Side-chain replacements in a nanobody against an A/B barrel protein

The target is a stress-response A/B barrel domain-containing protein from Actinomycetes.

Target sequence: MYLVHLTLAPSGDAHPPAEIKQALHDAAPDVVDHVTVHTQTRPHLVVSLFLRAASLDEAEAAAKRIWQHATTRCSPLAAWSLRRAEVPLHPYDME

Starting nanobody, numbered sequentially along the chain: QVQLQESGGGLVQPGGSLRLSCAASGYISDDAIDNWVRQAPGEGREWVSGIEYSGGSTYYADSVKGRFTIARDNVKNTLYLLMDSLKSDDTAVYYCARFQSDPDYGPWRYYWGQGTQVTVSS

The predicted pose of the binder on its target:
């Protein structure tokens, strides 16, 4: 299992869609274990995906495909664009 | 200003047990995800376990499921990892990592501890 974060940018004044958890689960029910929606940071929406995958690279690729599939199945999500799909990274990367 | 400090690492024989603690200070958001992440010598980072602050749902990597237990004391602002049936390939530096927003400058980000060494040696 892998944790992947999606950062989503809204189109205009879009509100977080109530359907987002279910749409992400429905996009890949055998891969998506759990979805958490974070809303404390405007204007972006952050979503945490807990994914069944064999590797880190596979999990990141799956997260991108899951988002794309969800937007084709759930039109309110099309008002949100995927900015980043990322795994947990160390904050002290020598900068 | 979120600060995290791990403790409880050490040297243990195979089949042994350890409890790691992560003391946190500063702001905590109600929807934070607290995690344990480990890094073995010469390896990349491996996510081990996560717990949601709200609702208390727990998640485990397949490599540790059934052997490790994540827990959180919200009153003490302390994260735990109870490690049982330790094996040599559990040898790593263990980090606590909190994913939350910054109340002053809002993007969701990780806050990391400095790590605690766990060595499982026969």
């Amino acid at each position: 299992m892998y944790l992947v974060h999606l950062t989503l940018a809204p189109s205009g004044d879009a509100h977080p869609p109530a359907e987002i958890k279910q749409a992400l689960h429905d996009a890949a029910p055998d891969v998506v274990d759990h979805v958490t929606v974070h809303t404390q940071t405007r204007p972006h929406l952050v979503v945490s995906l807990f994914l069944r995958a064999a590797s880190l690279d596979e999990a990141e690729a799956a997260a991108k495909r899951i988002w794309q599939h969800a937007t084709t199945r759930c039109s309110p999500l099309a008002a949100w664009s995927l900015r980043r799909a990322e795994v947990p990274l160390h904050p002290y990367d020598m900068e | 200003q979120v600060q995290l400090q791990e403790s409880g690492g050490g040297l243990v024989q195979p089949g042994g047990s350890l409890r790691l603690s992560c003391a946190a200070s500063g702001y905590i958001s109600d929807d934070a995800i607290d995690n344990w992440v480990r890094q073995a010598p010469g390896e990349g980072r491996e996510w081990v376990s996560g717990i949601e602050y709200s609702g208390g749902s727990t998640y485990y990597a397949d490599s540790v499921k059934g052997r490790f237990t994540i827990a959180r004391d919200n009153v003490k602002n302390t994260l735990y990892l109870l490690m049982d049936s330790l094996k040599s390939d559990d040898t790593a530096v263990y980090y606590c990592a909190r994913f939350q927003s910054d109340p002053d400058y809002g993007p969701w980000r990780y806050y990391w501890g400095q790590g605690t060494q766990v060595t499982v040696s026969s």

All structures and outcomes here are computed predictions, and none has been confirmed by experiment.

The first candidate puts leucine in place of Ser29 and glutamine in place of Asp31, both in CDR1, and the calculation is indifferent. Position 29 only grazes target Gln40 either way. Asp31 lies against Gln40 and hydrogen bonds through its backbone to target His38, whereas glutamine bonds to target Val37 and Thr39. One polar arrangement seems to stand in for another. The starting design remains the parent, the best design so far and the basis for the next candidate.

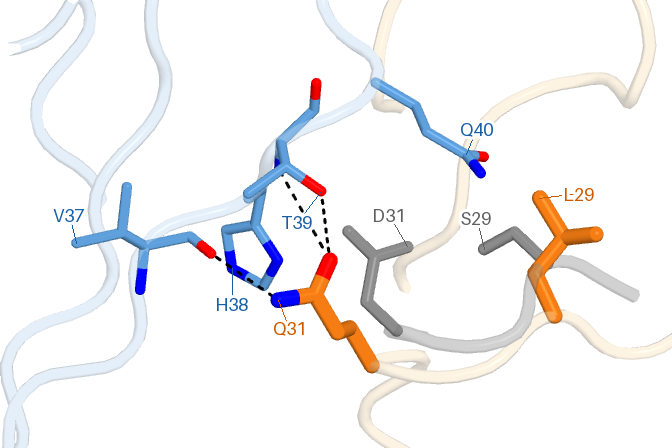
Glutamine in place of Asp31 and leucine in place of Ser29 near target Val37 to Gln40, with old side chains gray, new ones orange and target residues blue. Only one of the repeated predictions is pictured each time, with dashes for its possible hydrogen bonds; the description keeps to bonds found in a majority of the models.

Isoleucine in place of Glu52, in CDR2, is strongly favored by the calculation. The glutamate hydrogen bonds to His34 and Thr36 on a target strand, while isoleucine packs against target His34 and Phe50. This aromatic patch probably suits a nonpolar group better than a charge that must shed water. Binder Asp31 and Arg45 also gain hydrogen bonds, to target His38 and the Leu89 backbone respectively. This candidate becomes the parent.

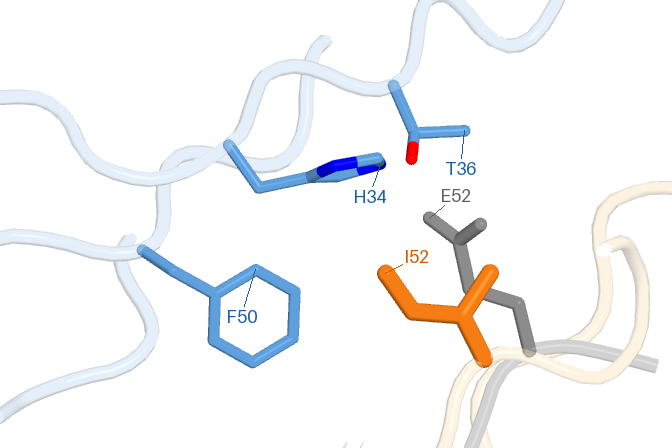
Isoleucine in place of Glu52, beside target His34, Thr36 and Phe50.

Aspartate in place of Asn35 in CDR1, together with leucine in place of Tyr110 in CDR3, is heavily disfavored. In the parent, Asn35 brushes target Leu3, and Tyr110 hydrogen bonds to target His5 while resting on it and Pro88. The candidate cannot be placed reliably on the target. A charge near Leu3 or the loss of the tyrosine could each be responsible.

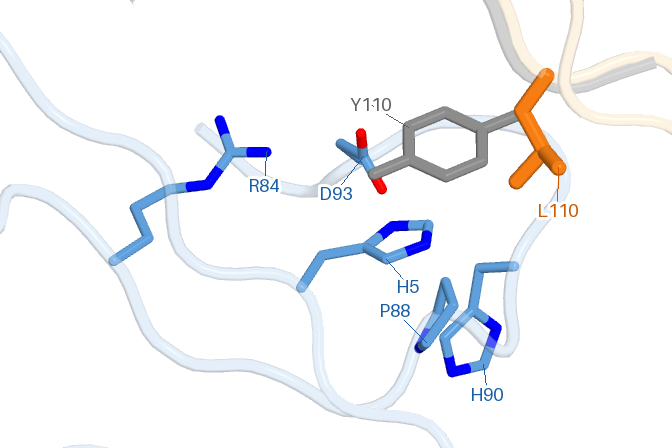
Leucine in place of Tyr110, laid onto the parent's pose near target His5, Pro88 and His90.

The calculation strongly disfavors leucine in place of Ile33, in CDR1. Leucine keeps the contact with target Phe50 and adds Leu3, but the hydrogen bonds just gained by binder Asp31 and Arg45 disappear. Moving the side chain's branch point may shift how the nanobody sits, in a way that new bonds elsewhere do not repay.

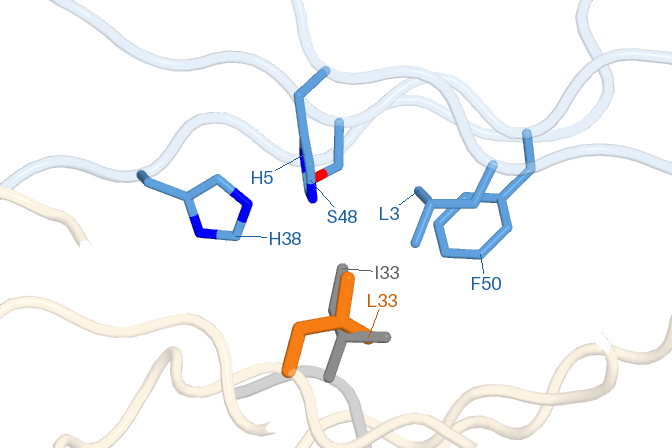
Leucine in place of Ile33, with target Leu3, His38 and Phe50.

Isoleucine in place of Asn35 makes no real difference. A glancing contact with target Leu3 gives way to packing against target Pro88, while binder Asp62 loses its bond to the backbone of target Met1. Gains and losses may cancel, and Asn35 stays.

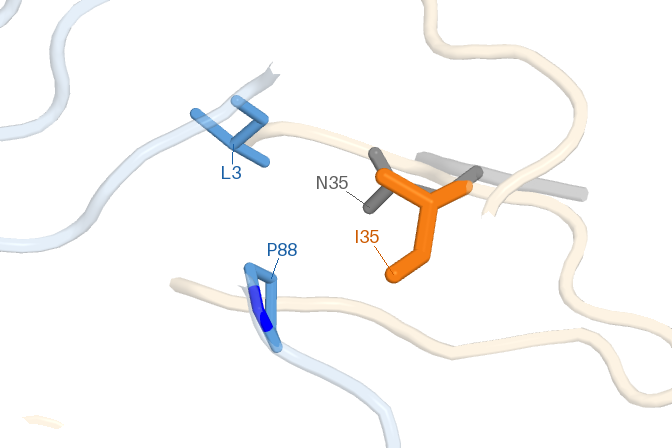
Isoleucine in place of Asn35, near target Leu3 and Pro88.

With leucine in place of Ile52, the candidate is disfavored. Both isomers lie against target His34 and Phe50, although binder Arg45 loses its bond to the target's Leu89 backbone. Since the two are similarly hydrophobic, shape is the likelier cause.

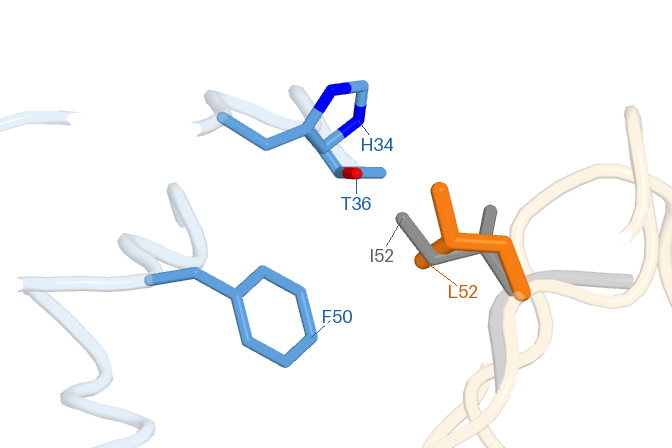
Leucine in place of Ile52, beside target His34, Thr36 and Phe50.

Valine in place of Ile52 is favored by the calculation and is carried forward in the new parent. It meets the same target residues, His34 and Phe50, so the contacts alone do not explain the gain. Valine branches at the beta carbon as isoleucine does, but is one carbon smaller. A preference for a compact, beta-branched, nonpolar residue would fit all four side chains seen here.

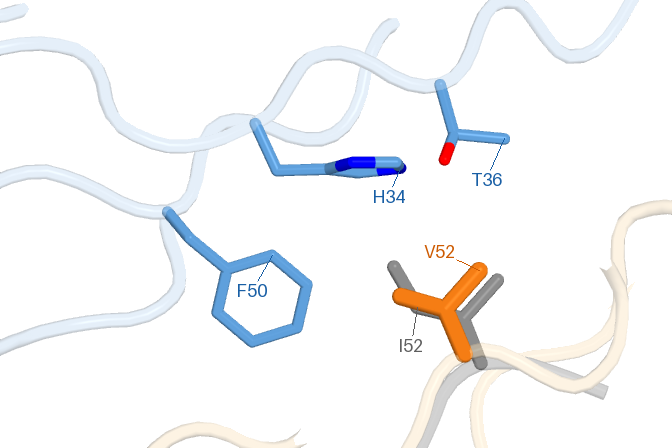
Valine in place of Ile52, beside target His34, Thr36 and Phe50.

Valine in place of Ile33 is disfavored. In this parent, isoleucine spans target His38 and Phe50, whereas valine keeps Phe50 and exchanges His38 for Thr36. Binder Phe99 also moves from target Leu3 and Pro88 toward His38 and Val46. Position 33 appears to need the length of isoleucine as well as its branching.

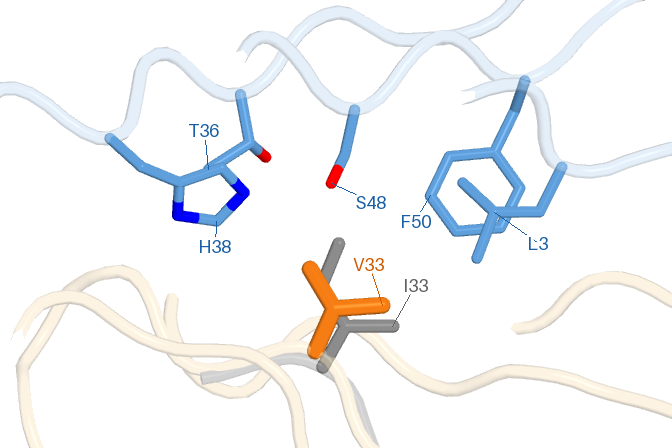
Valine in place of Ile33, with target Thr36, His38 and Phe50.

Histidine in place of Tyr110 comes out level with the parent, which is retained. Like tyrosine, it hydrogen bonds to target His5 and packs against His5 and Tyr92, though it no longer reaches Pro88. A smaller polar ring can apparently do much the same job.

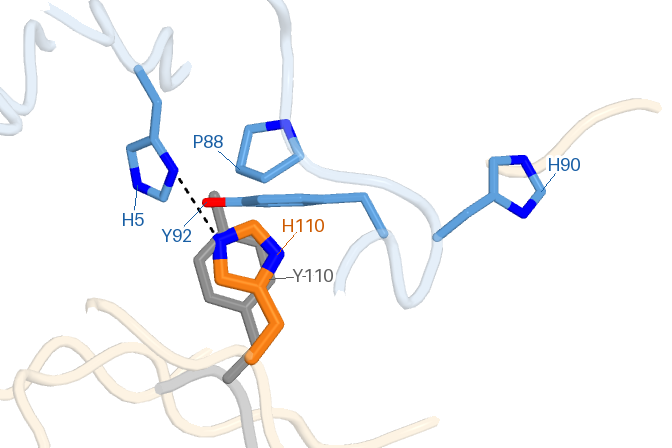
Histidine in place of Tyr110, among target His5, Pro88, His90 and Tyr92.

A candidate with tyrosine in place of Phe99 and tryptophan in place of Tyr110, both in CDR3, is sharply disfavored. The parent's two rings share target His5 and Pro88, and Phe99 also touches target Leu3. Enlarging both might crowd that surface, but the prediction gives no dependable arrangement to inspect, and neither replacement can be singled out.

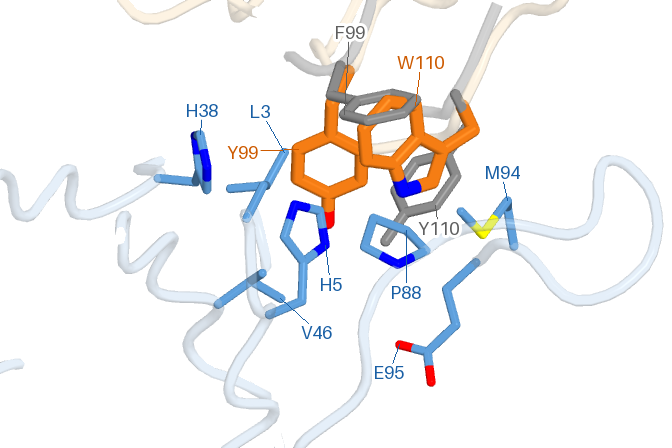
Tyrosine in place of Phe99 and tryptophan in place of Tyr110, with target Leu3, His5 and Pro88.

The calculation disfavors tryptophan in place of Tyr59, in CDR2. Tryptophan keeps the tyrosine's contacts with target Met1, His34 and Phe50, and adds packing and a hydrogen bond with target Asp33. However, binder Val52 loses touch with His34, and binder Phe99 shifts. The larger ring may make its contacts at its neighbors' expense.

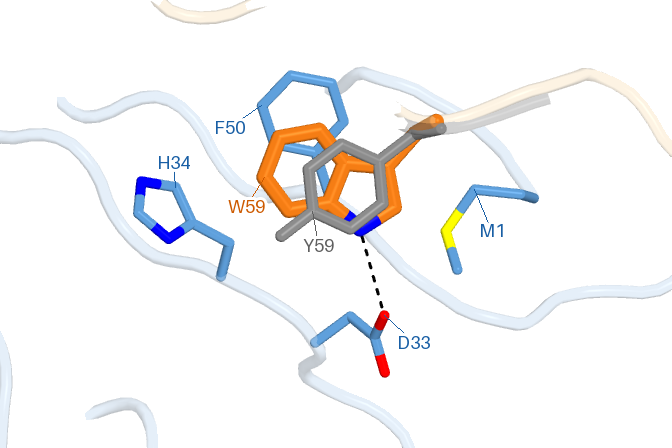
Tryptophan in place of Tyr59, with target Met1, Asp33, His34 and Phe50.

Arginine in place of Pro107, in CDR3, is neither favored nor disfavored. Proline rests on Thr41 and Arg42 in a target loop, while arginine only skims nearby Gln40. The proline's packing therefore seems dispensable, although the parent keeps it.

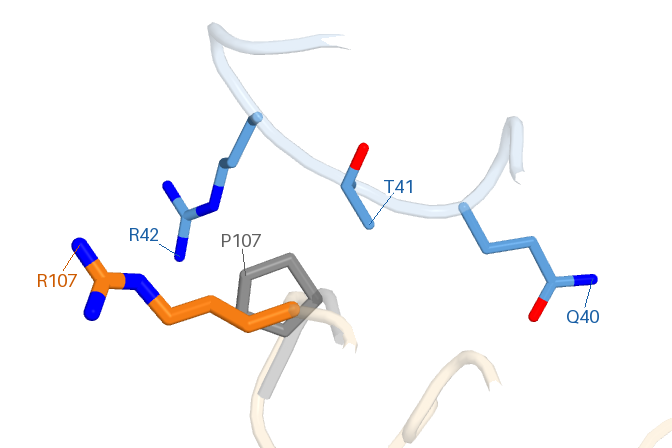
Arginine in place of Pro107, near target Gln40, Thr41 and Arg42.

Methionine in place of Asp31 is strongly disfavored by the calculation. Aspartate both hydrogen bonds to and packs against target His38, whereas methionine makes only faint contact with target Thr36, Val37 and His38. Given that glutamine is tolerated in the first candidate, the likely requirement is hydrogen bonding more than negative charge as such.

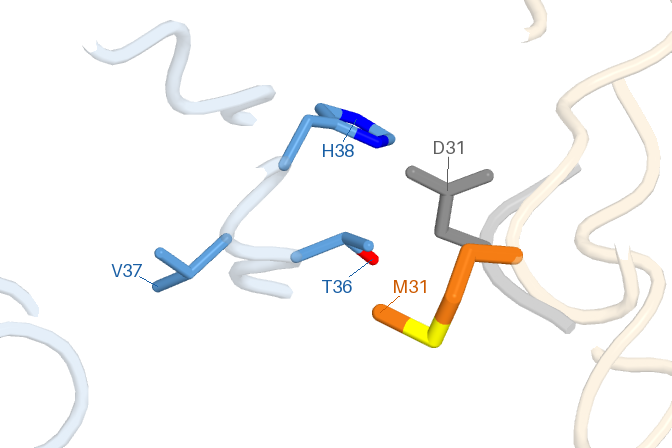
Methionine in place of Asp31, near target Thr36, Val37 and His38.

Combining threonine in place of Ile33 with serine in place of Trp108, in CDR3, is disfavored by a wide margin. Ile33 sits against target His38 and Phe50, and Trp108 covers target His5, His38, Thr41 and Val46. Their smaller, polar replacements hardly reach these surfaces. Lost nonpolar packing is a plausible cause, though its share at each site is unknown.

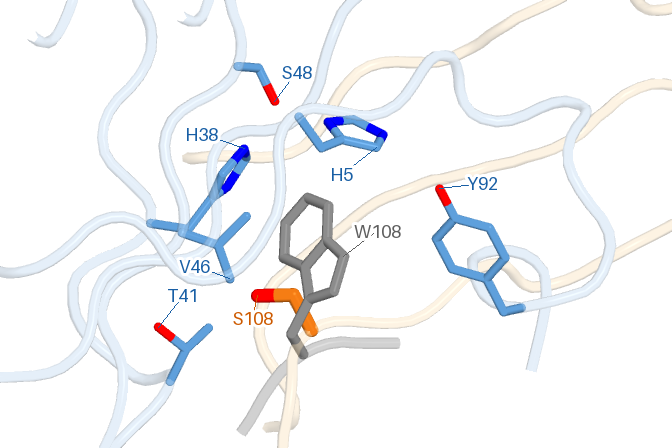
Serine in place of Trp108, with target His5, His38, Thr41 and Val46.

Serine in place of Asp31, paired with glycine in place of Ser101 in CDR3, is disfavored. The new serine still hydrogen bonds to target His38 but lacks the aspartate's packing, and glycine gives up the contact of Ser101 with target Gln40. Either loss could matter, as could a more flexible CDR3.

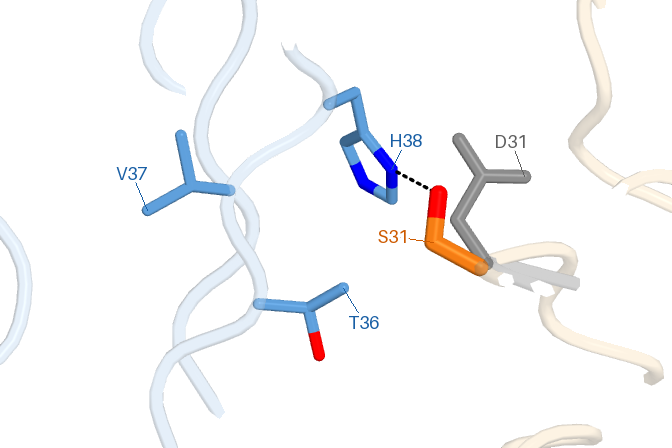
Serine in place of Asp31, near target Thr36, Val37 and His38.

Histidine in place of Phe99 and leucine in place of Trp108 are together favored by the calculation, and both enter the parent. His99 keeps target His5 and Pro88 but releases Leu3. Leu108 keeps target His38, Thr41 and Val46 but releases His5. Binder Gly106 gains a backbone-to-backbone hydrogen bond with target Arg42, and the binder's framework Val37 now meets target Leu89. The smaller side chains may let CDR3 settle more comfortably, but the credit belongs to the pair.

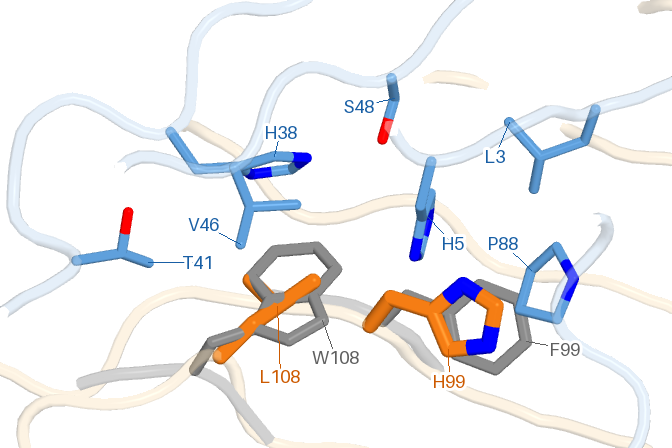
Histidine in place of Phe99 and leucine in place of Trp108, with target His5, His38, Thr41, Val46 and Pro88.

Leucine in place of Tyr105 and valine in place of Leu108 are jointly disfavored. Leu105 touches target Gln40, where the tyrosine has no lasting contact, and Val108 retains target His38, Thr41 and Val46. The backbone bond between binder Gly106 and target Arg42 is lost, which may explain the result, though either replacement could cause it.

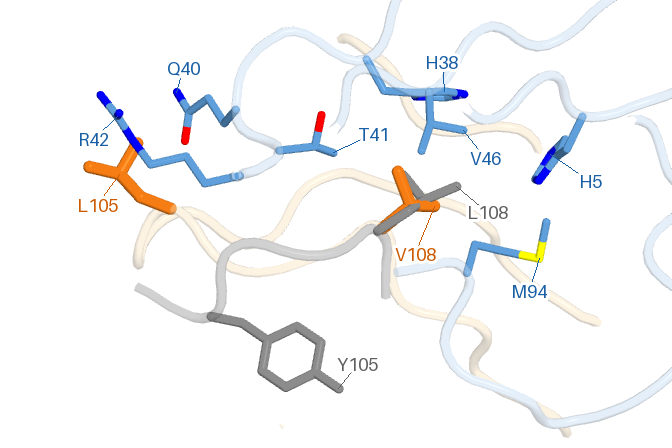
Leucine in place of Tyr105 and valine in place of Leu108, with target His38, Gln40, Thr41, Arg42 and Val46.

With tyrosine in place of Pro103 and glutamine in place of Tyr110, both in CDR3, the calculation shows no preference. Position 103 loses its backbone hydrogen bond to target Arg42, and position 110 trades its bond to target His5 and its packing on His5 and Met94 for light contacts. New packing of binder Ile33 on target Thr36 and binder Tyr105 on target Arg42 may compensate. Neither replacement is kept.

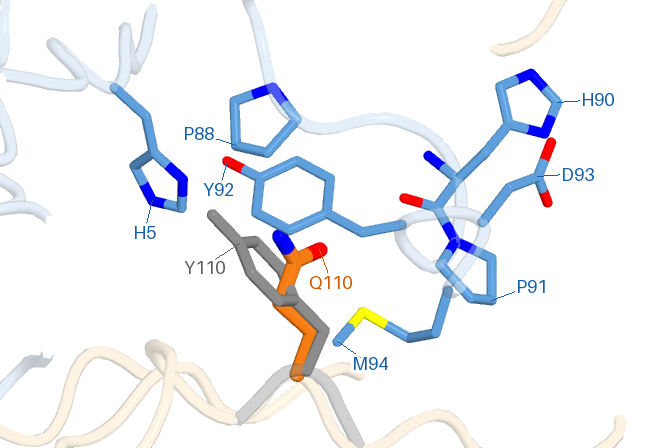
Glutamine in place of Tyr110, near target His5, Pro88, His90, Tyr92 and Met94.

The best design of the series has valine in place of Glu52, histidine in place of Phe99 and leucine in place of Trp108. It is strongly favored over the start, and its interface is predicted with confidence.

Final sequence: QVQLQESGGGLVQPGGSLRLSCAASGYISDDAIDNWVRQAPGEGREWVSGIVYSGGSTYYADSVKGRFTIARDNVKNTLYLLMDSLKSDDTAVYYCARHQSDPDYGPLRYYWGQGTQVTVSS

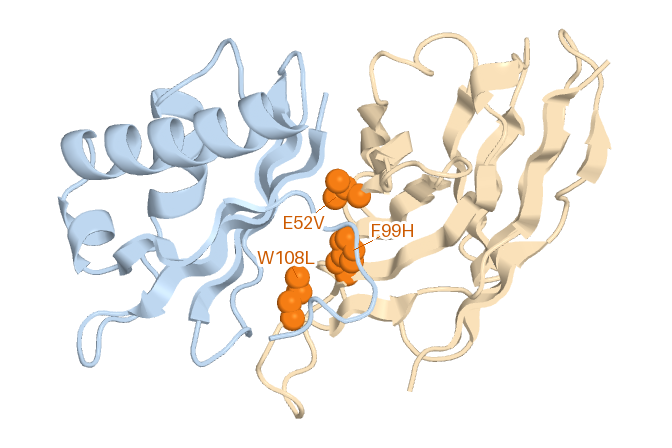
The whole final complex, with the target pale blue, the binder pale orange and the side chains that differ from the start as orange spheres.

For this target, the predictions favor closely fitted nonpolar residues against its Phe50: valine at binder position 52 and isoleucine at 33, with Tyr59 alongside. They favor a hydrogen-bonding residue at 31, with aspartate facing target His38. In CDR3 they prefer His99 paired with Leu108, the first against target His5 and Pro88 and the second against His38, Thr41 and Val46. Binder position 110 accepts tyrosine or histidine, and glutamine in the one combination tried. The framework, never varied here, completes the modelled interface, with binder Trp47 on the target's N-terminal residues and Phe50, and binder Val37, Arg45 and Trp112 on its Leu89 to Pro91 loop.

The predictions argue against glutamate or leucine at binder position 52, leucine or valine at 33, methionine at 31 and tryptophan at 59. They also disfavor enlarging 99 and 110 together, making 33 and 108 both small and polar, and pairing Asp35 with Leu110. Added contacts alone do not ensure better predicted binding here, and side-chain shape appears to count for more than bulk.